The target is a helix-turn-helix protein from Rhodocyclales, possibly one domain of a larger chain. The binder, a nanobody, sits against a helix and neighboring loops near its C-terminus. Every structure and binding outcome here comes from computation, not experiment.

Target sequence: MSPAQVLLRAQRAAGKTLTQIAAEIGYSRTAVSLYQGGKYDRDAARLEAAIVRAYDRRVCPHLGESVEPELCVRKALAPKPFGGSARLTWWMRCQGCAHRPEES

Starting nanobody: EVQLQASGGGLVQPGGSLRLSCAASGIVSSLNLESWYRQAPGKQREVVATIHKNGRTFYQDSVEGRFTISRDMAKNTVYLQMNSLKPEDTAVYFCNALSYLGGVTEYWGQGTQVTVSS

Predicted structure:
Amino acid sequence: MSPAQVLLRAQRAAGKTLTQIAAEIGYSRTAVSLYQGGKYDRDAARLEAAIVRAYDRRVCPHLGESVEPELCVRKALAPKPFGGSARLTWWMRCQGCAHRPEES
Amino acid sequence: EVQLQASGGGLVQPGGSLRLSCAASGIVSSLNLESWYRQAPGKQREVVATIHKNGRTFYQDSVEGRFTISRDMAKNTVYLQMNSLKPEDTAVYFCNALSYLGGVTEYWGQGTQVTVSS
Repeated sequence: MSPAQVLLRAQRAAGKTLTQIAAEIGYSRTAVSLYQGGKYDRDAARLEAAIVRAYDRRVCPHLGESVEPELCVRKALAPKPFGGSARLTWWMRCQGCAHRPEES
Repeated sequence: EVQLQASGGGLVQPGGSLRLSCAASGIVSSLNLESWYRQAPGKQREVVATIHKNGRTFYQDSVEGRFTISRDMAKNTVYLQMNSLKPEDTAVYFCNALSYLGGVTEYWGQGTQVTVSS
């Protein structure tokens, strides 16, 4: 199950309607409904990114707290820090993290 | 819960080699990554090498090319093969593991002393 599907289902379980979710992510209710049901017959990458952007409250394994995806981009996709500092430790932990963003 | 037991430290001459072992027991399938850290007298503890569950490895610049981290899945043991040892590598070495199951849990083993001296 993709990360976006997991997040979508969590919003539904928390009581949001498909109409509310659609409005929050900038898609039609129909598109979200088709995506939820595995029947979206187009490339879902943009819709999935919108879901992740809206709802990903990921716990950072290094910080032990919830972080925004933008922090993961800054930390995980940065060049390897020099030395054995705390920055290197954080960077190393990000490289195999389930939340590691894809490089563009 | 996970318990880590580090071993393999000792006294070695410059240019020598040692292999450290970190045996894990308990719910080891929950571990997402394992690392070796070291702490020299009067210095902050620093990461030396990391191996992730997917097998990817990363090293501090000062040890890259000389140290190799590896894992024996059958023995639930992570190794640090240390070659071309230098006096600067003298430190207490600690193994560490992280589990992301149910949040983030960090486990530490006891230290093992590595001394590189003539």

Numbering runs sequentially along each chain. Initially, the binder's Val47 and Phe58 pack around target Met92, while its Leu98 and Tyr100, in CDR3, rest on target Arg93 and Pro61, respectively. Binder Asp61 and Glu64 form salt bridges with target Lys80, and binder Glu106 forms one with target Arg93. Each mutant alters the binder and is compared with the baseline, the best design so far.

The first mutant, Leu98Asn with Tyr100Asp, is expected to hurt binding. Small polar groups replace the side chains that covered target Arg93 and Pro61, and the model cannot place the binder reliably. Lost packing is a plausible cause, though the two effects cannot be separated.

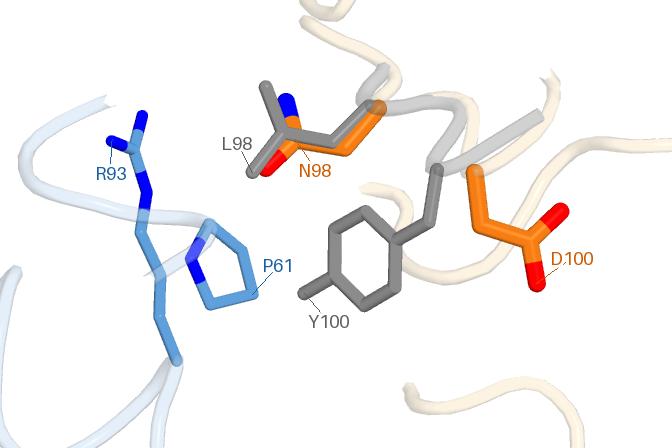
Leu98Asn and Tyr100Asp near target Pro61 and Arg93, with old side chains gray, new ones orange and target residues blue. Dashes in these pictures mark polar contacts in a single prediction; some don't hold up in repeat predictions, and the text doesn't count them.

Leu98Phe makes binding more likely, by the model. The leucine lay against target Arg93, whereas the phenylalanine meets target Pro61, probably because a flat aromatic face suits the proline ring. The binder shifts, giving up some framework packing but bringing its Asn32 and Glu34 onto target Gly96. This mutant becomes the baseline.

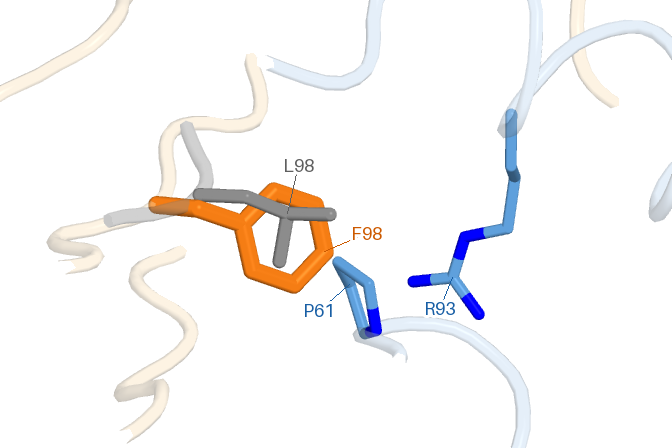
Leu98Phe beside target Pro61 and Arg93.

Tyr59Ile with Gly102Arg is expected to hurt. Position 59, in CDR2, keeps its backbone hydrogen bond to target Lys80, but binder Glu64 loses its salt bridge to that lysine. In CDR3, the arginine finds no lasting partner where glycine had grazed the target.

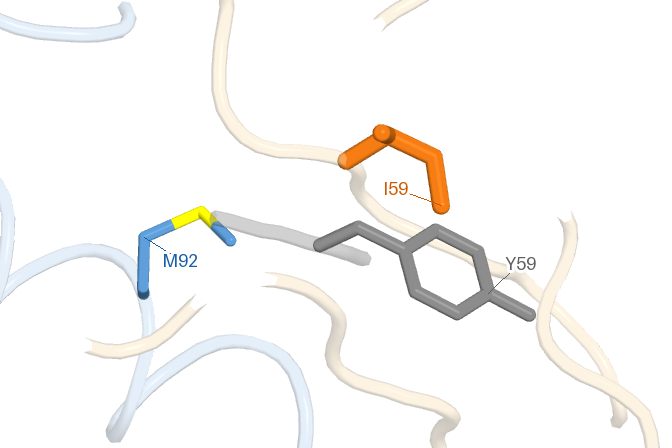
Tyr59Ile near target Met92.

With Phe98Asp, the model finds binding less likely. The ring against target Pro61 is gone, and no dependable pose remains. Although target Arg93 is nearby, a carboxylate apparently cannot replace nonpolar packing here.

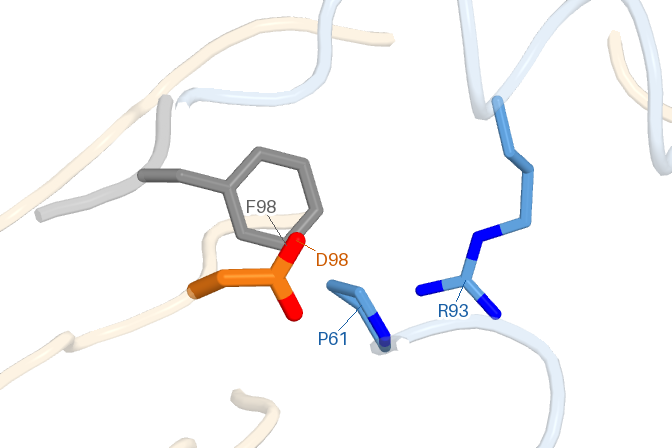
Phe98Asp beside target Pro61 and Arg93.

His52Gln, in CDR2, is also expected to hurt. The histidine packs against target Gln95, Gly96 and Arg100 and hydrogen-bonds to the backbone of target Cys97. Glutamine can form hydrogen bonds too, yet the binder's placement becomes uncertain, suggesting that the ring's shape matters.

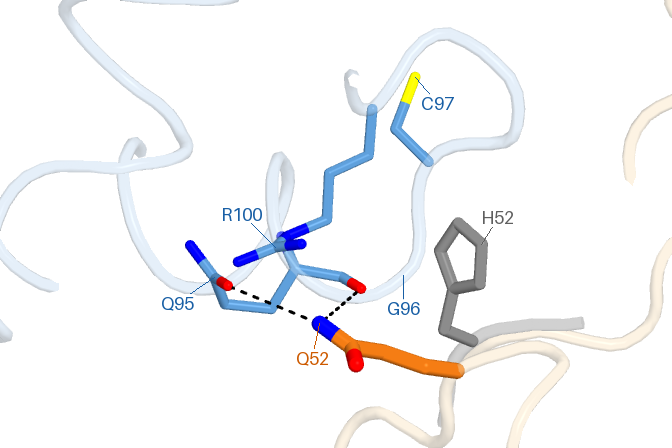
His52Gln among target Gln95, Gly96, Cys97 and Arg100.

Tyr100Trp with Leu101Ile leaves the nanobody far less likely to bind, by the model. The tyrosine lies against target Pro61 and Cys97 through His99, and the leucine against target Pro3, Val6 and Leu7. The mutant has no convincing pose; either the larger ring or isoleucine's branching near the backbone could disturb the fit.

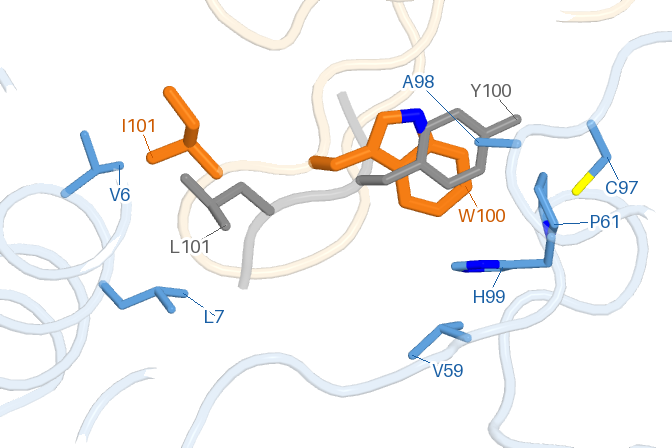
Tyr100Trp and Leu101Ile near target Val6, Leu7, Pro61 and Ala98.

Ile51Met with Tyr100Lys is expected to hurt greatly. The CDR2 isoleucine only brushes target Gly96, while the tyrosine provides broad packing and a hydrogen bond to the backbone of target Ala98. With both replaced, the model settles on no clear arrangement.

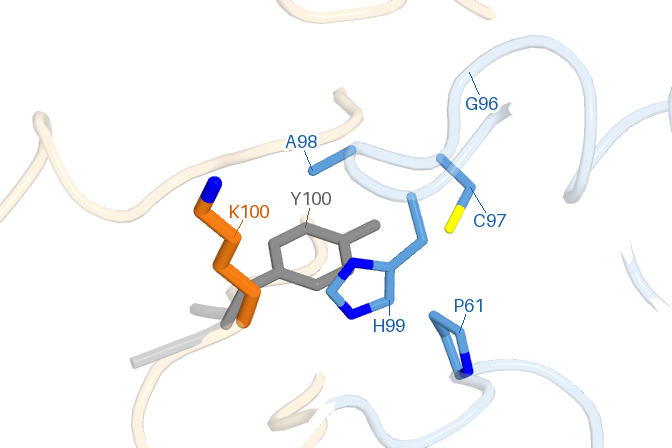
Tyr100Lys near target Pro61, Cys97 and Ala98.

Ile51Phe makes predicted binding much less likely. The isoleucine's slight contact with target Gly96 does not explain why the pose becomes unreliable. This position usually faces a nanobody's core, where a bulky ring might distort CDR2.

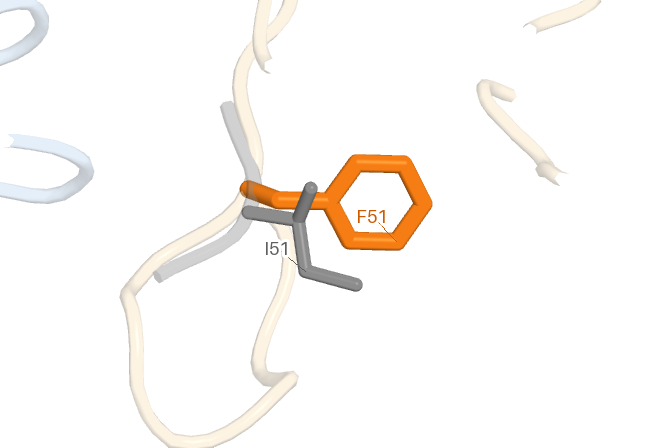
Ile51Phe, with no target residue close enough to be drawn.

Tyr100Lys alone is expected to hurt severely, so the earlier pairing did not need Ile51Met to fare poorly. A flexible cation replaces the ring against target Pro61, and the pose is again uncertain. Charge may be unwelcome on this largely nonpolar patch.

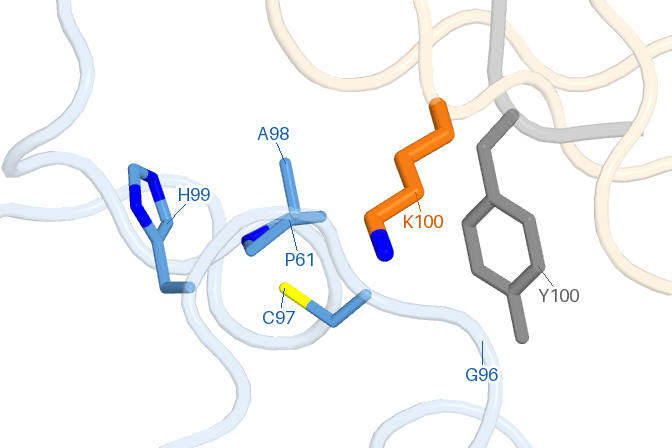
Tyr100Lys beside target Pro61 and Gly96 through His99.

Phe58Trp with Val104Asn is expected to help. In CDR2, tryptophan meets the same target residues as phenylalanine, Trp91, Met92 and Gln95, with a broader surface. In CDR3, asparagine only skims the loop where valine packed on target Val59 and Pro61. The binder moves, and its Leu33 gains packing on target Arg93. Neither substitution can be credited alone, and both enter the baseline.

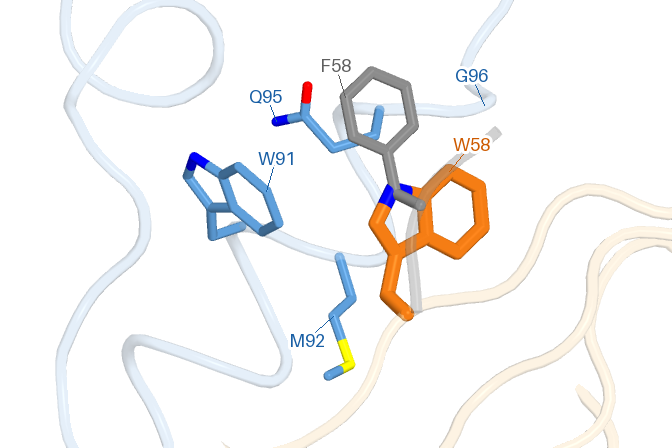
Phe58Trp against target Trp91, Met92 and Gln95.

Trp58Tyr with Phe98Leu is far less likely to bind, by the model, which no longer finds a trustworthy pose. Both side chains shrink, one against target Trp91 and Met92, the other against target Pro61, His62 and Arg93. The result agrees with the earlier preference for Phe98, without isolating it.

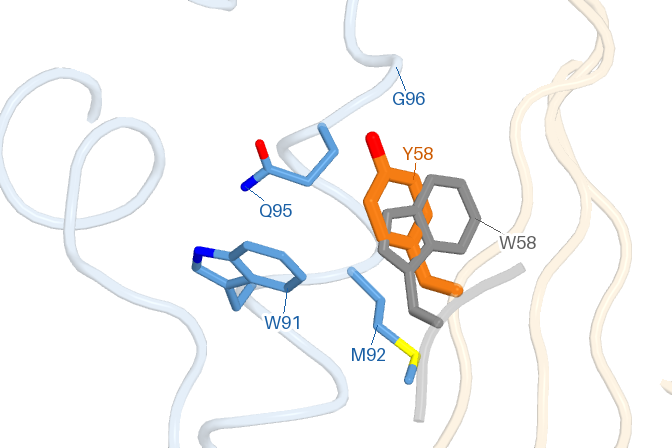
Trp58Tyr near target Trp91, Met92 and Gln95.

Glu106Asp, in CDR3, is expected to hurt considerably. The salt bridge to target Arg93 survives, while binder Tyr37 loses a hydrogen bond to target Thr89 and binder Gly102 gains one to target Arg53. The shorter side chain may constrain the fit, but these contacts hardly explain so large an effect.

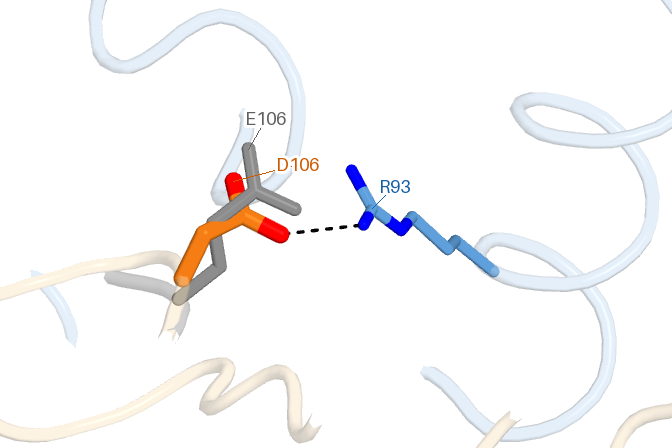
Glu106Asp beside target Arg93.

For Arg56Tyr with Tyr59Met, the model rates binding much less likely. These CDR2 positions had hydrogen-bonded to the backbone of target Gln95 and to target Lys80, respectively. The mutant cannot be placed with confidence, and either substitution could be responsible.

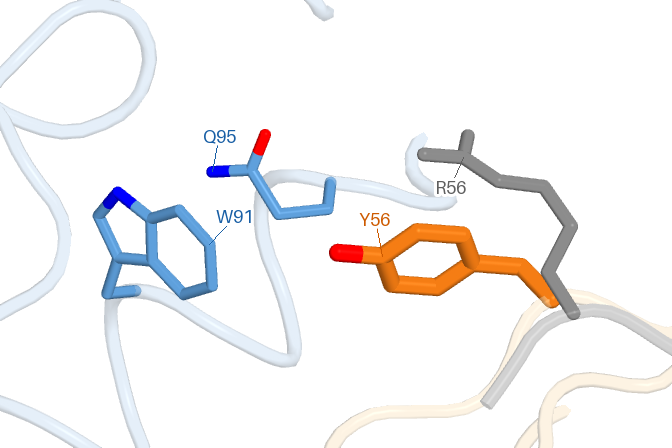
Arg56Tyr near target Trp91 and Gln95.

Asn104Trp is expected to do substantial harm. Asparagine makes only glancing contact with target Pro61 through Gly64, and tryptophan yields no reliable pose. There may be too little room here for an indole ring.

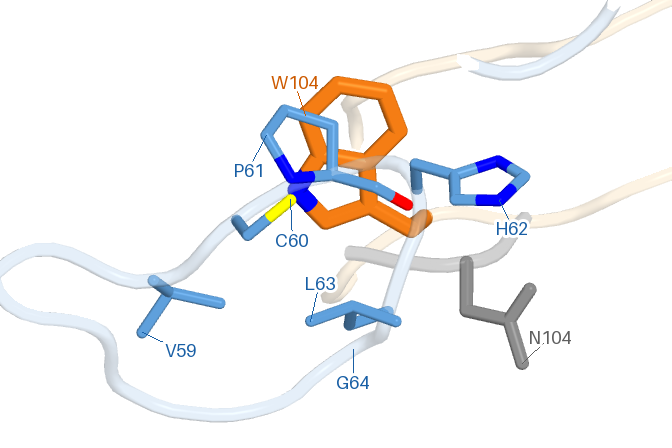
Asn104Trp beside target Val59 through Gly64.

Thr105Phe, in CDR3, makes binding far less likely in the model. Threonine lightly touches target Pro61, but phenylalanine keeps no consistent contact. The binder shifts, and its Leu33, Tyr37 and Glu46 lose contacts, so the added bulk seems to displace useful interactions.

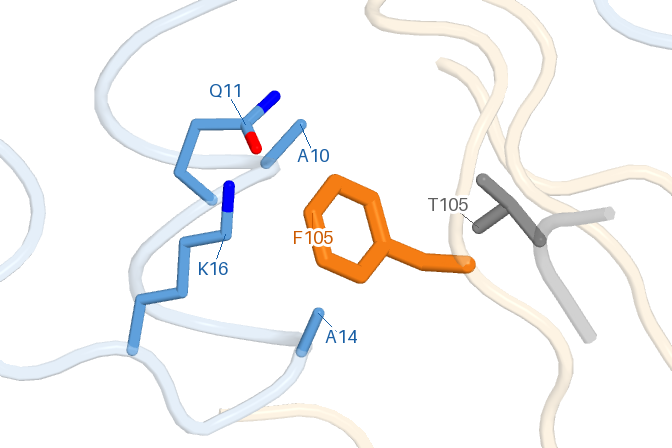
Thr105Phe near target Ala10, Gln11, Ala14 and Lys16.

Tyr100Gly is expected to help. The tyrosine had packed on target Pro61, Gly96 and Cys97; glycine instead forms a backbone-to-backbone hydrogen bond with target Ala98. The binder repositions, losing some framework contacts while its Ser30 reaches target Glu24 and its Asn32 regains target Gly96. Removing the side chain may permit a close backbone approach that lysine, tryptophan and aspartate would not. The substitution is kept.

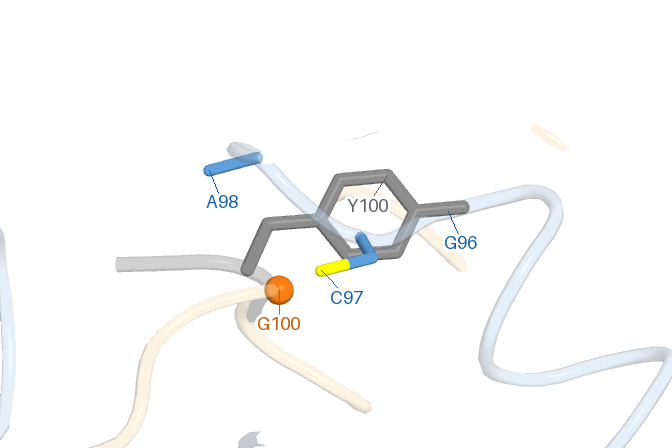
Tyr100Gly beside target Gly96, Cys97 and Ala98.

The best design overall combines Phe58Trp, Leu98Phe, Tyr100Gly and Val104Asn. By the model, it is far more likely to bind than the starting nanobody, although its interface is predicted with only moderate confidence.

Final nanobody: EVQLQASGGGLVQPGGSLRLSCAASGIVSSLNLESWYRQAPGKQREVVATIHKNGRTWYQDSVEGRFTISRDMAKNTVYLQMNSLKPEDTAVYFCNAFSGLGGNTEYWGQGTQVTVSS

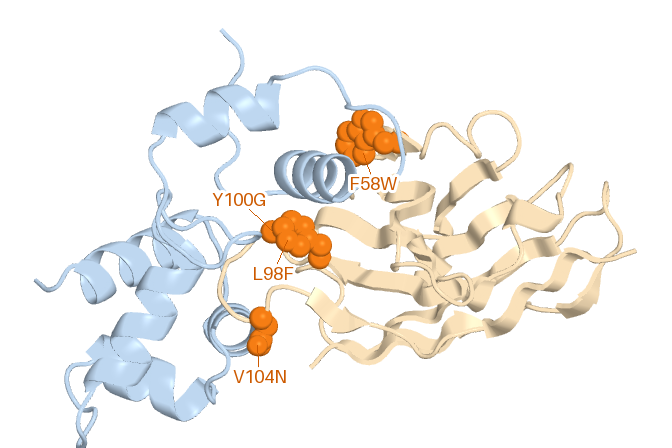
The final complex, with the target pale blue, the binder pale orange and the substituted side chains as orange spheres.

For this target, the predictions favor aromatic packing at two places: binder Phe98 against target Pro61, Arg93 and Gly96, and binder Trp58 against target Trp91, Met92 and Gln95, though the tryptophan's contribution is never isolated. Acidic partners meet the target's positive charges, with binder Asp61 and Glu64 at Lys80 and binder Glu106, in preference to aspartate, at Arg93. Histidine is favored over glutamine at binder position 52, and glycine at position 100, where the backbone makes the contact. The predictions argue against charge in the form of aspartate at binder position 98 or lysine at 100, and against bulky aromatic rings at binder positions 51, 104 and 105.